The binder covers a patch of strands and neighbouring loops on a MOSC domain-containing protein from a Chloroflexota bacterium, a surface that mixes acidic and basic side chains with small nonpolar ones. Every structure and binding effect here is inferred by computation, not observed.

Target sequence: MSNQSGRVEAIFLVAENGKAAHEVQSVAAHAGRGLEGDRHFDDADSCDITLIEAEAIERQNAEHGIVLNQGDPRRQVVVRGIDLGQFIGQRFHVGEIECEGEERCEPCNHLAGVIGTEVVKLKALVHTGLRASIVKGGTIRPGDAVGLTVSAGAAERS

Starting binder, 63 residues: QSEVYRALNASKSYLEALAKIKEFVKTEPAEYVLRSISKMPNFSAEEKMALRGRAEKFARANQ

Each candidate mutates the baseline, the best binder so far.

Binder Glu47, in helix 4, forms salt bridges with the target's Arg91 and Arg157, while nearby Phe58 grazes target Ala44. How does a candidate with Glu47 to Asp and Phe58 to Tyr bind?

Result: More weakly than the baseline, by prediction, and it is dropped. No reliable pose emerges. Aspartate keeps the charge but may lack the reach, though Tyr58 could also contribute.

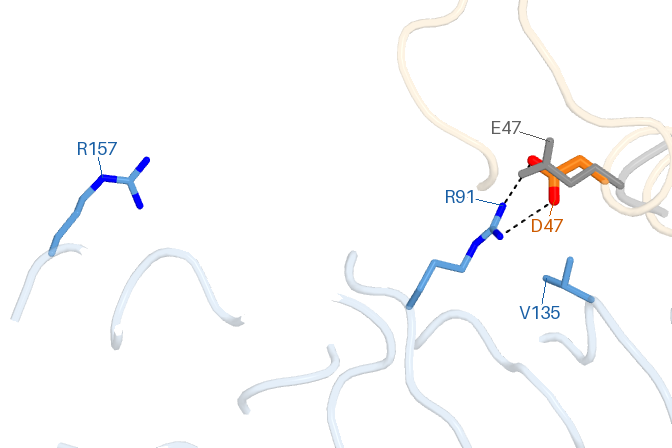
Glu47 to Asp beside target Arg91, Val135 and Arg157, with the old side chain gray, the new one orange and target residues blue. These views use one predicted model apiece and draw its polar contacts as dashes; a bond that most other predictions lack is treated as absent in the text.

Binder Glu31, in helix 3, has no steady target contact, and Glu46, in helix 4, brushes the target's Val135 and Lys136. Do Glu31 to Ala and Glu46 to Asp enhance affinity?

Result: Yes, predicted affinity rises, and both are kept. Asp46 packs against target Lys136 and binder Glu47 gains target Val135, although binder Lys57 loses a hydrogen bond to target Arg33. The shorter acid may fit better, but Ala31, still without contacts, could share the credit.

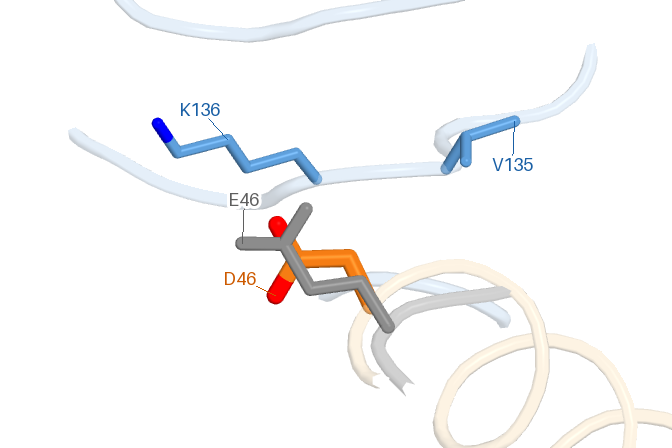
Glu46 to Asp beside target Val135 and Lys136.

Binder Tyr14, in a loop, rests on the target's Glu100, Ser133 and Val135, while Tyr32, in helix 3, has no lasting partner. Should we prioritize Tyr14 to Phe with Tyr32 to Glu?

Result: Yes, modelled binding improves, and both join the baseline. Phe14 keeps the same partners, suggesting the hydroxyl is dispensable, and Glu32 gains none. Binder Lys57 trades its hydrogen bond to target Gly32 for the backbones of Arg33 and Ser46. Neither mutation can be credited alone.

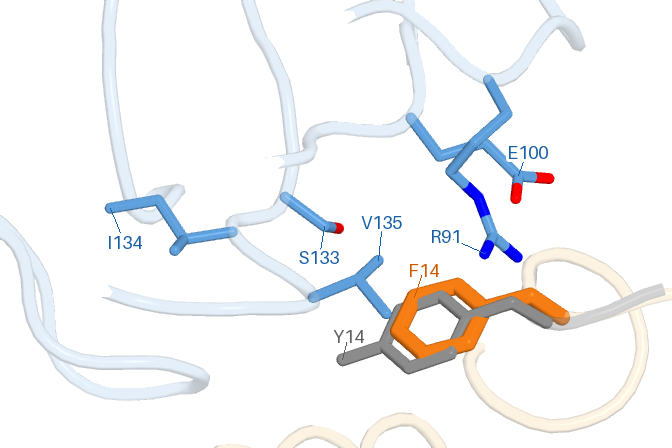
Tyr14 to Phe beside target Glu100, Ser133 and Val135.

In helix 4, binder Glu47 pairs with the target's arginines, and Ala50 sits against target Ala31 and Val135. Do Glu47 to Gln and Ala50 to Val cost affinity?

Result: Yes, the predicted loss is large, and no dependable pose remains. Glutamine lacks the charge for salt bridges, and branched valine may crowd a snug spot.

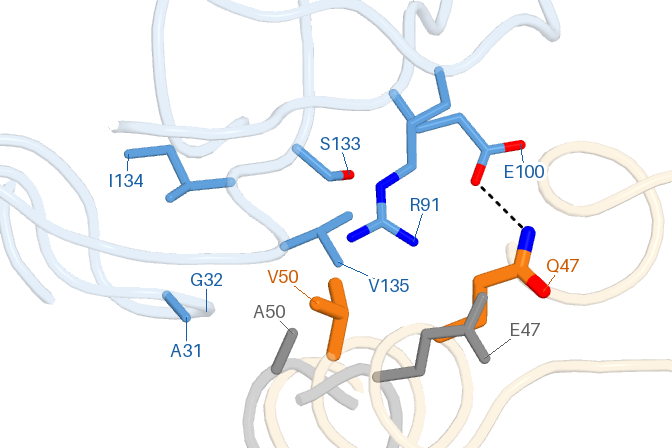
Glu47 to Gln and Ala50 to Val near target Ala31, Arg91 and Val135.

Binder Asp46 lies against target Lys136, next to Glu47 and its salt bridges. After Asp46 to Glu and Glu47 to Ala, does the binder attach better?

Result: No, it is expected to attach far less well, and its placement is uncertain. The starting design accommodates Glu46, so losing the acid at 47 is the likelier cause.

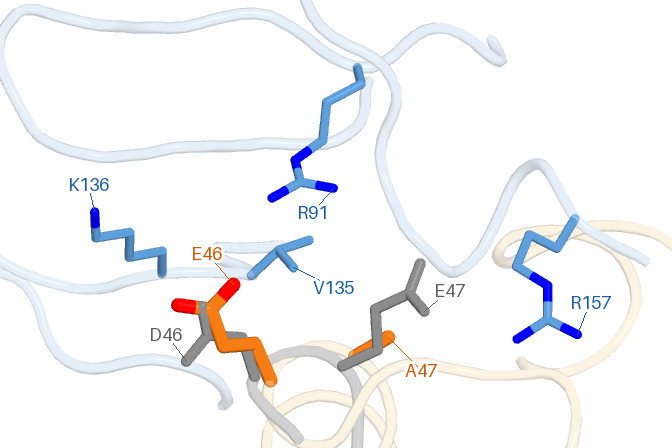
Asp46 to Glu and Glu47 to Ala near target Arg91, Lys136 and Arg157.

Binder Leu15, in helix 2, packs against the target's Glu100 and Glu102, and Asp46 against Lys136. What do Leu15 to Phe and Asp46 to Met mean for engagement?

Result: Much weaker engagement is predicted, with no trustworthy pose. A rigid ring may not fit where leucine does, and methionine offers the lysine no opposite charge.

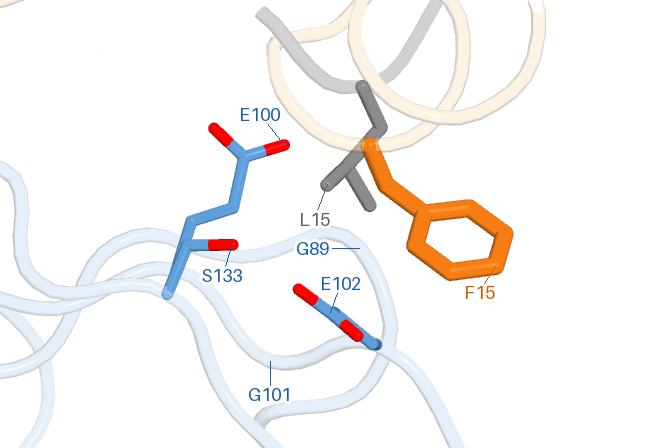
Leu15 to Phe beside target Glu100, Gly101 and Glu102.

Binder Leu15 meets the target's glutamates, and Glu47 its arginines. How does a candidate with Leu15 to Phe and Glu47 to Arg bind?

Result: Far more weakly in the model, which cannot place it with confidence. Arg47 would bring positive charge to an already positive patch, so the ring's own effect stays unclear.

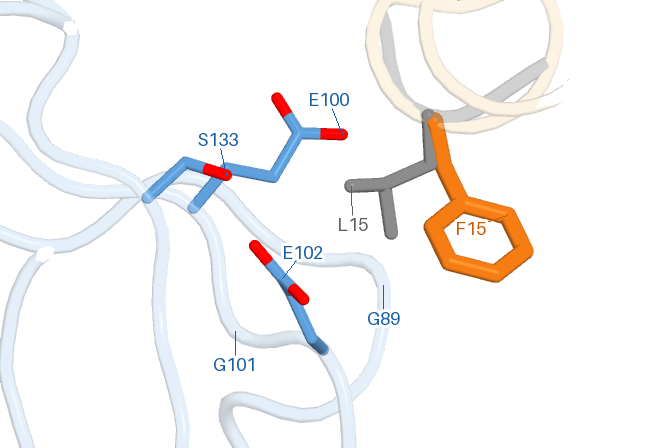
Leu15 to Phe near target Glu100 and Glu102, with the variant laid onto the baseline's pose.

Binder Phe14 and Leu15 together cover the target's Glu100, Glu102, Ser133 and Val135. Do Phe14 to Tyr and Leu15 to Tyr enhance affinity?

Result: No, computed affinity is greatly diminished, and the pose is unresolved. Tyr14 docks in the starting design, so suspicion falls mainly on another aromatic ring at 15.

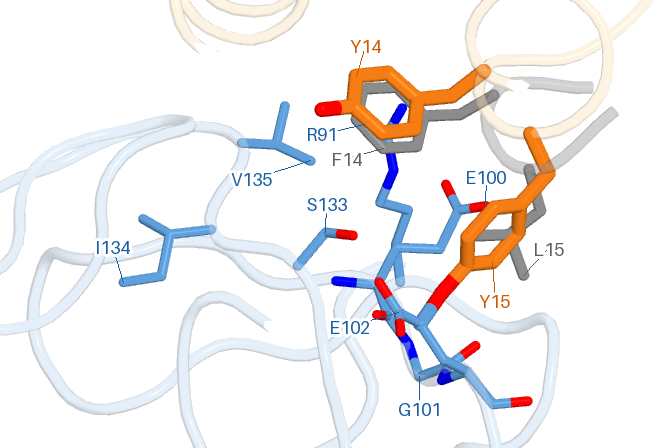
Phe14 to Tyr and Leu15 to Tyr near target Glu100, Glu102 and Val135.

Binder Lys12, in a loop, just reaches target Arg157, while Asp46 meets target Lys136. Should we prioritize Lys12 to Ala with Asp46 to Lys?

Result: No, predicted binding falls steeply, leaving no clear pose. Repulsion between the new lysine and the target's is plausible, though Ala12 is not tested separately.

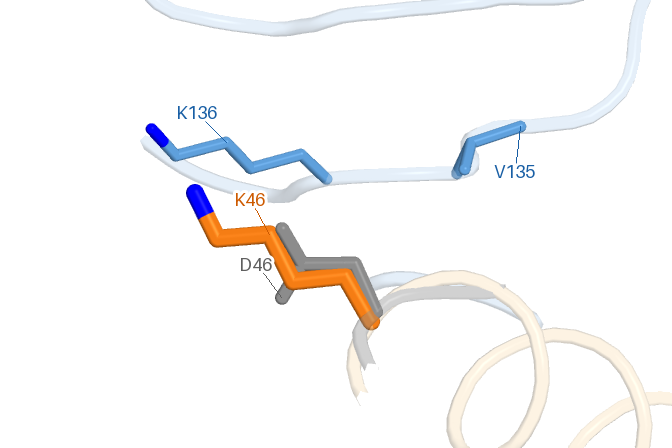
Asp46 to Lys near target Val135 and Lys136, overlaid on the baseline's pose.

Binder Phe14 lies over the target's Glu100, Ser133 and Val135, and Asp46 beside Lys136. Do Phe14 to Thr and Asp46 to Phe cost affinity?

Result: Yes, a great deal by prediction, and no convincing complex forms. Threonine probably covers too little surface, while Phe46 puts nonpolar bulk where an acid suits the lysine.

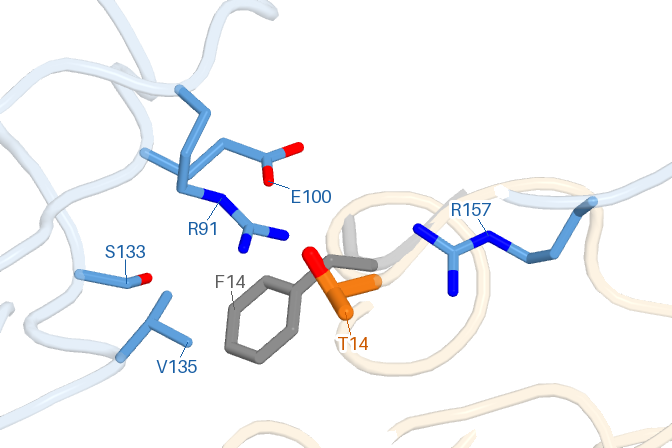
Phe14 to Thr near target Glu100, Ser133 and Val135, overlaid on the baseline's pose.

Binder Phe14 and Glu47 both touch target Val135, and Glu47 also bridges Arg91 and Arg157. After Phe14 to Tyr and Glu47 to Asp, does the binder attach better?

Result: No, modelled attachment is far poorer. As in the earlier Asp47 candidate, no secure pose appears, strengthening the inference that this acid needs glutamate's length.

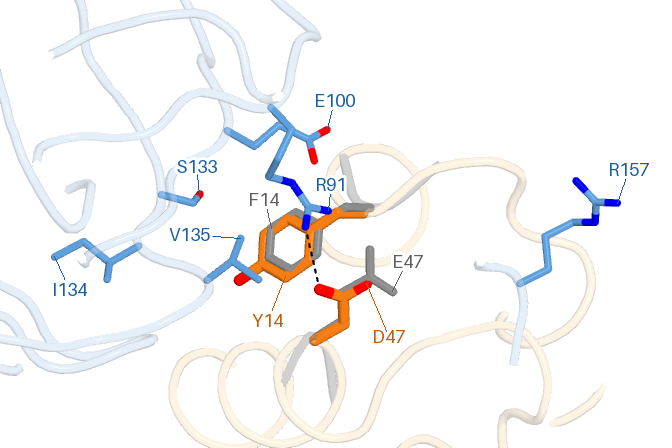
Phe14 to Tyr and Glu47 to Asp near target Arg91, Val135 and Arg157.

Binder Phe43, in a loop, leans on target Arg157. Lys57, in helix 4, forms a salt bridge with target Asp48 and hydrogen bonds to the Arg33 and Ser46 backbones. What do Phe43 to Glu and Lys57 to Asn mean for engagement?

Result: Engagement is predicted to be much weaker, without a credible pose. Asparagine lacks lysine's reach and charge, and glutamate gives up the ring's packing, so either could be responsible.

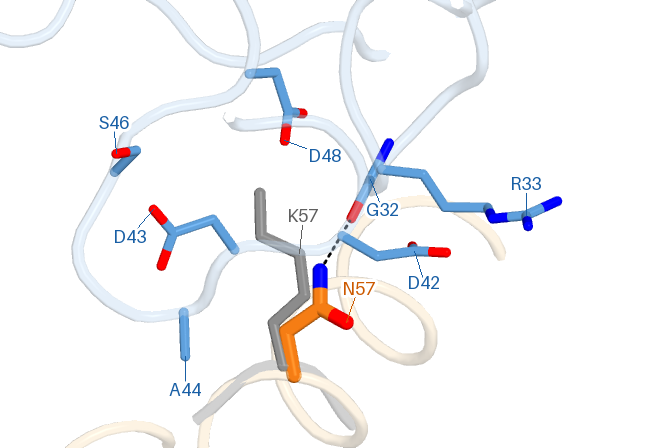
Lys57 to Asn among target Arg33, Asp42, Ser46 and Asp48.

Binder Arg60, in helix 4, holds target Asp42 by a salt bridge and a backbone hydrogen bond, while Phe14 covers target Glu100, Ser133 and Val135. How does a candidate with Phe14 to Tyr and Arg60 to Leu bind?

Result: Much more weakly, the model predicts. Tyr14 keeps Ser133 and Val135 but not Glu100, and Leu60 has no steady partner. Releasing Asp42 probably hurts, since leucine offers neither charge nor a side-chain hydrogen bond.

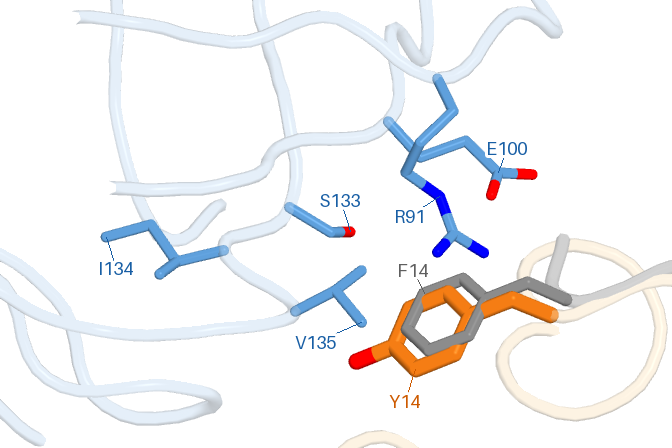
Phe14 to Tyr beside target Glu100, Ser133 and Val135.

Binder Lys12 skims target Arg157, and Arg60 grips target Asp42. Do Lys12 to Pro and Arg60 to Asn enhance affinity?

Result: No, expected affinity drops sharply. Neither new residue keeps a steady target contact. Asparagine is polar but probably too short for Asp42, and proline may also distort its loop.

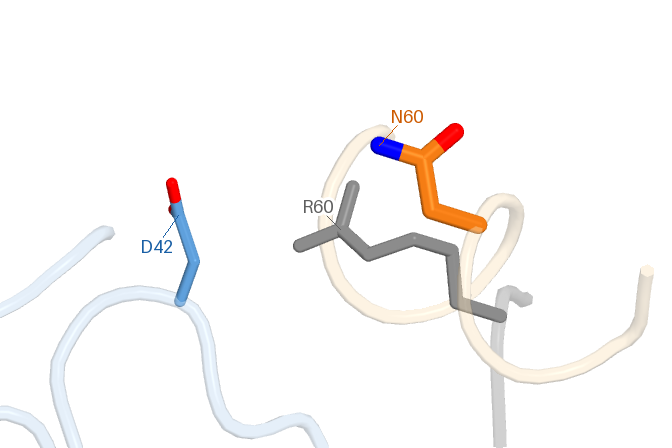
Arg60 to Asn near target Asp42.

Binder Arg54, in helix 4, forms salt bridges with the target's Asp48 and Glu102 and hydrogen bonds with Ser133 and Gly32, while Phe43 rests on target Arg157. Should we prioritize Phe43 to Leu with Arg54 to Ile?

Result: No, computed binding falls heavily, and the pose is undetermined. Isoleucine cannot supply arginine's polar network, and leucine may pack less well than the ring.

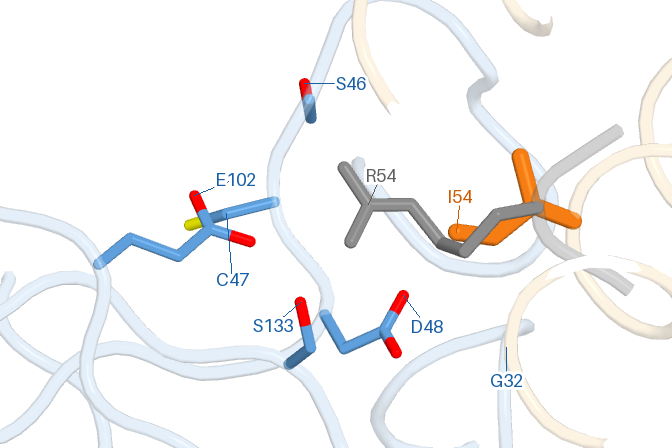
Arg54 to Ile among target Gly32, Asp48, Glu102 and Ser133.

Binder Ala30, in helix 3, and Ala45, in helix 4, have no steady contact with the target. Do Ala30 to Leu and Ala45 to Glu cost affinity?

Result: No, predicted affinity rises greatly, and both enter the baseline. Neither new residue engages the target, although binder Lys57 adds a hydrogen bond to the backbone of target Cys47. The contacts hardly explain so large a gain; a steadier binder fold is one possibility.

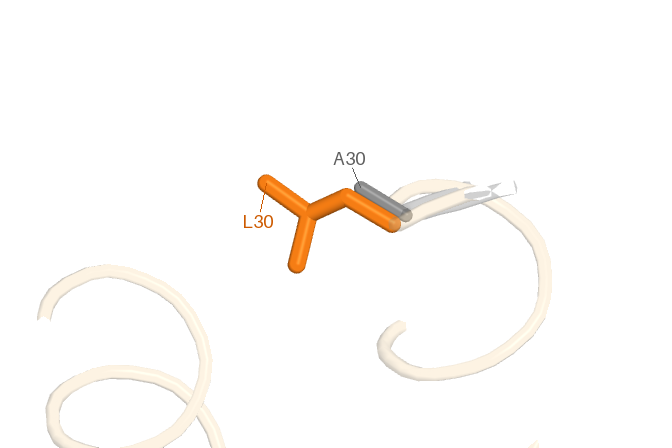
Ala30 to Leu, with no target residue close enough to be drawn.

Binder Arg54 and Lys57 share target Asp48, with Arg54 also reaching Glu102 and Ser133, and Lys57 the target's backbone. After Arg54 to Lys and Lys57 to Ala, does the binder attach better?

Result: No, it is predicted to attach far less well. Lys54 retains Asp48 but loses Glu102 and Ser133, and Ala57 merely grazes target Ala44. Thinning this polar network from both positions is the likely reason.

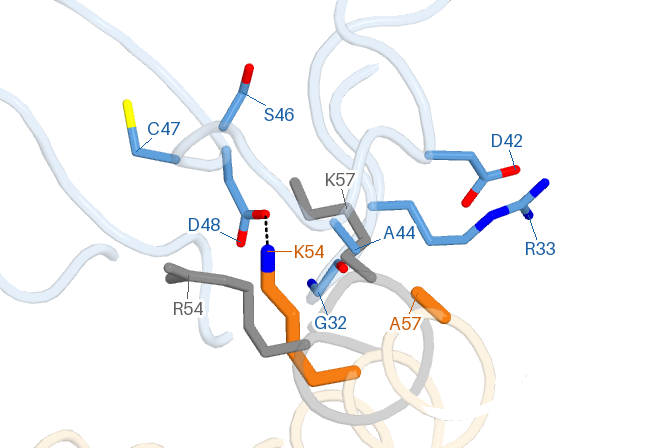
Arg54 to Lys and Lys57 to Ala near target Gly32, Ser46 and Asp48.

Binder Arg60 now hydrogen bonds to the backbone of target Asp42 and packs against Asp42 and Ala44, while Phe14 keeps its usual partners. What do Phe14 to Tyr and Arg60 to Lys mean for engagement?

Result: Far weaker engagement is expected. Tyr14 preserves the ring's contacts, but Lys60 makes no lasting ones. Charge alone seems insufficient at 60, though the hydroxyl at 14 may contribute too.

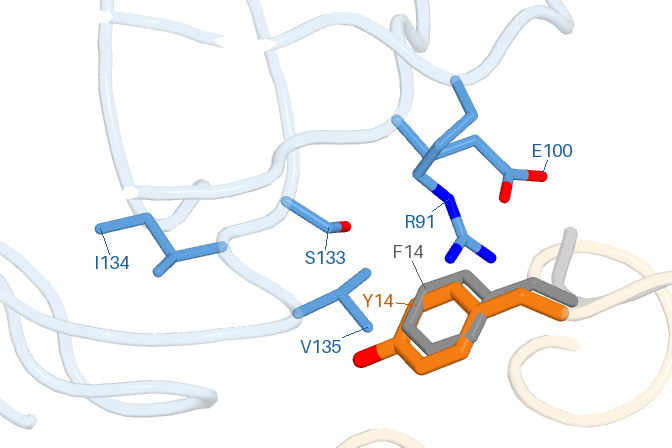
Phe14 to Tyr near target Glu100, Ser133 and Val135.

Binder Gly53, in helix 4, lightly touches target Gly32, beside Arg54 and its polar network. How does a candidate with Gly53 to Ser and Arg54 to Lys bind?

Result: More weakly than the baseline, by prediction. Ser53 packs against Gly32, but Lys54 again keeps Asp48 while missing Glu102 and Ser133. Lysine's single amino group apparently cannot span the partners that arginine's broad guanidinium does.

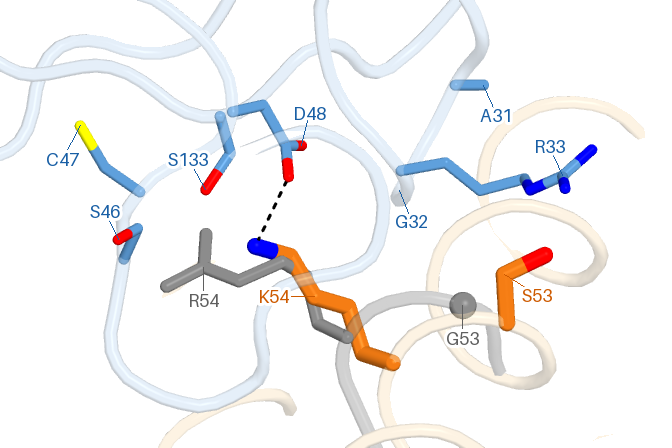
Gly53 to Ser and Arg54 to Lys near target Gly32, Asp48 and Ser133.

The best design carries Tyr14 to Phe, Ala30 to Leu, Glu31 to Ala, Tyr32 to Glu, Ala45 to Glu and Glu46 to Asp. It is predicted to bind far better than the start, with a confidently modelled interface.

Final binder: QSEVYRALNASKSFLEALAKIKEFVKTEPLAEVLRSISKMPNFSEDEKMALRGRAEKFARANQ

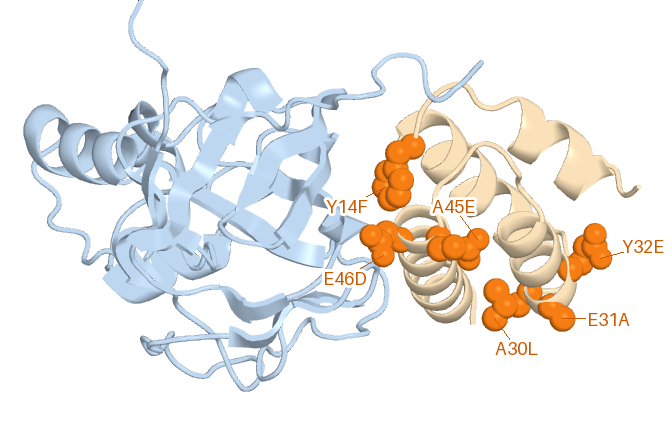
The final complex, with the target pale blue, the binder pale orange and side chains differing from the start as orange spheres.

What does this target want? With the caution that every mutation comes paired, the predictions favor a helix 4 that matches its charges: Asp46 beside target Lys136, Glu47 reaching target Arg91 and Arg157, Arg54 spanning target Asp48, Glu102 and Ser133, Lys57 at target Asp48 and the nearby backbone, and Arg60 on target Asp42. For packing, they favor binder Phe14 over target Val135, Leu15 against the glutamates, Phe43 on target Arg157 and a small Ala50. Positions without target contacts also appear to matter.

They disfavor aromatic rings at binder position 15, positive or bulky nonpolar residues at 46, and shortening, neutralizing or reversing the acid at 47. Even lysine for arginine at 54 or 60 loses contacts, suggesting that reach and shape matter alongside charge.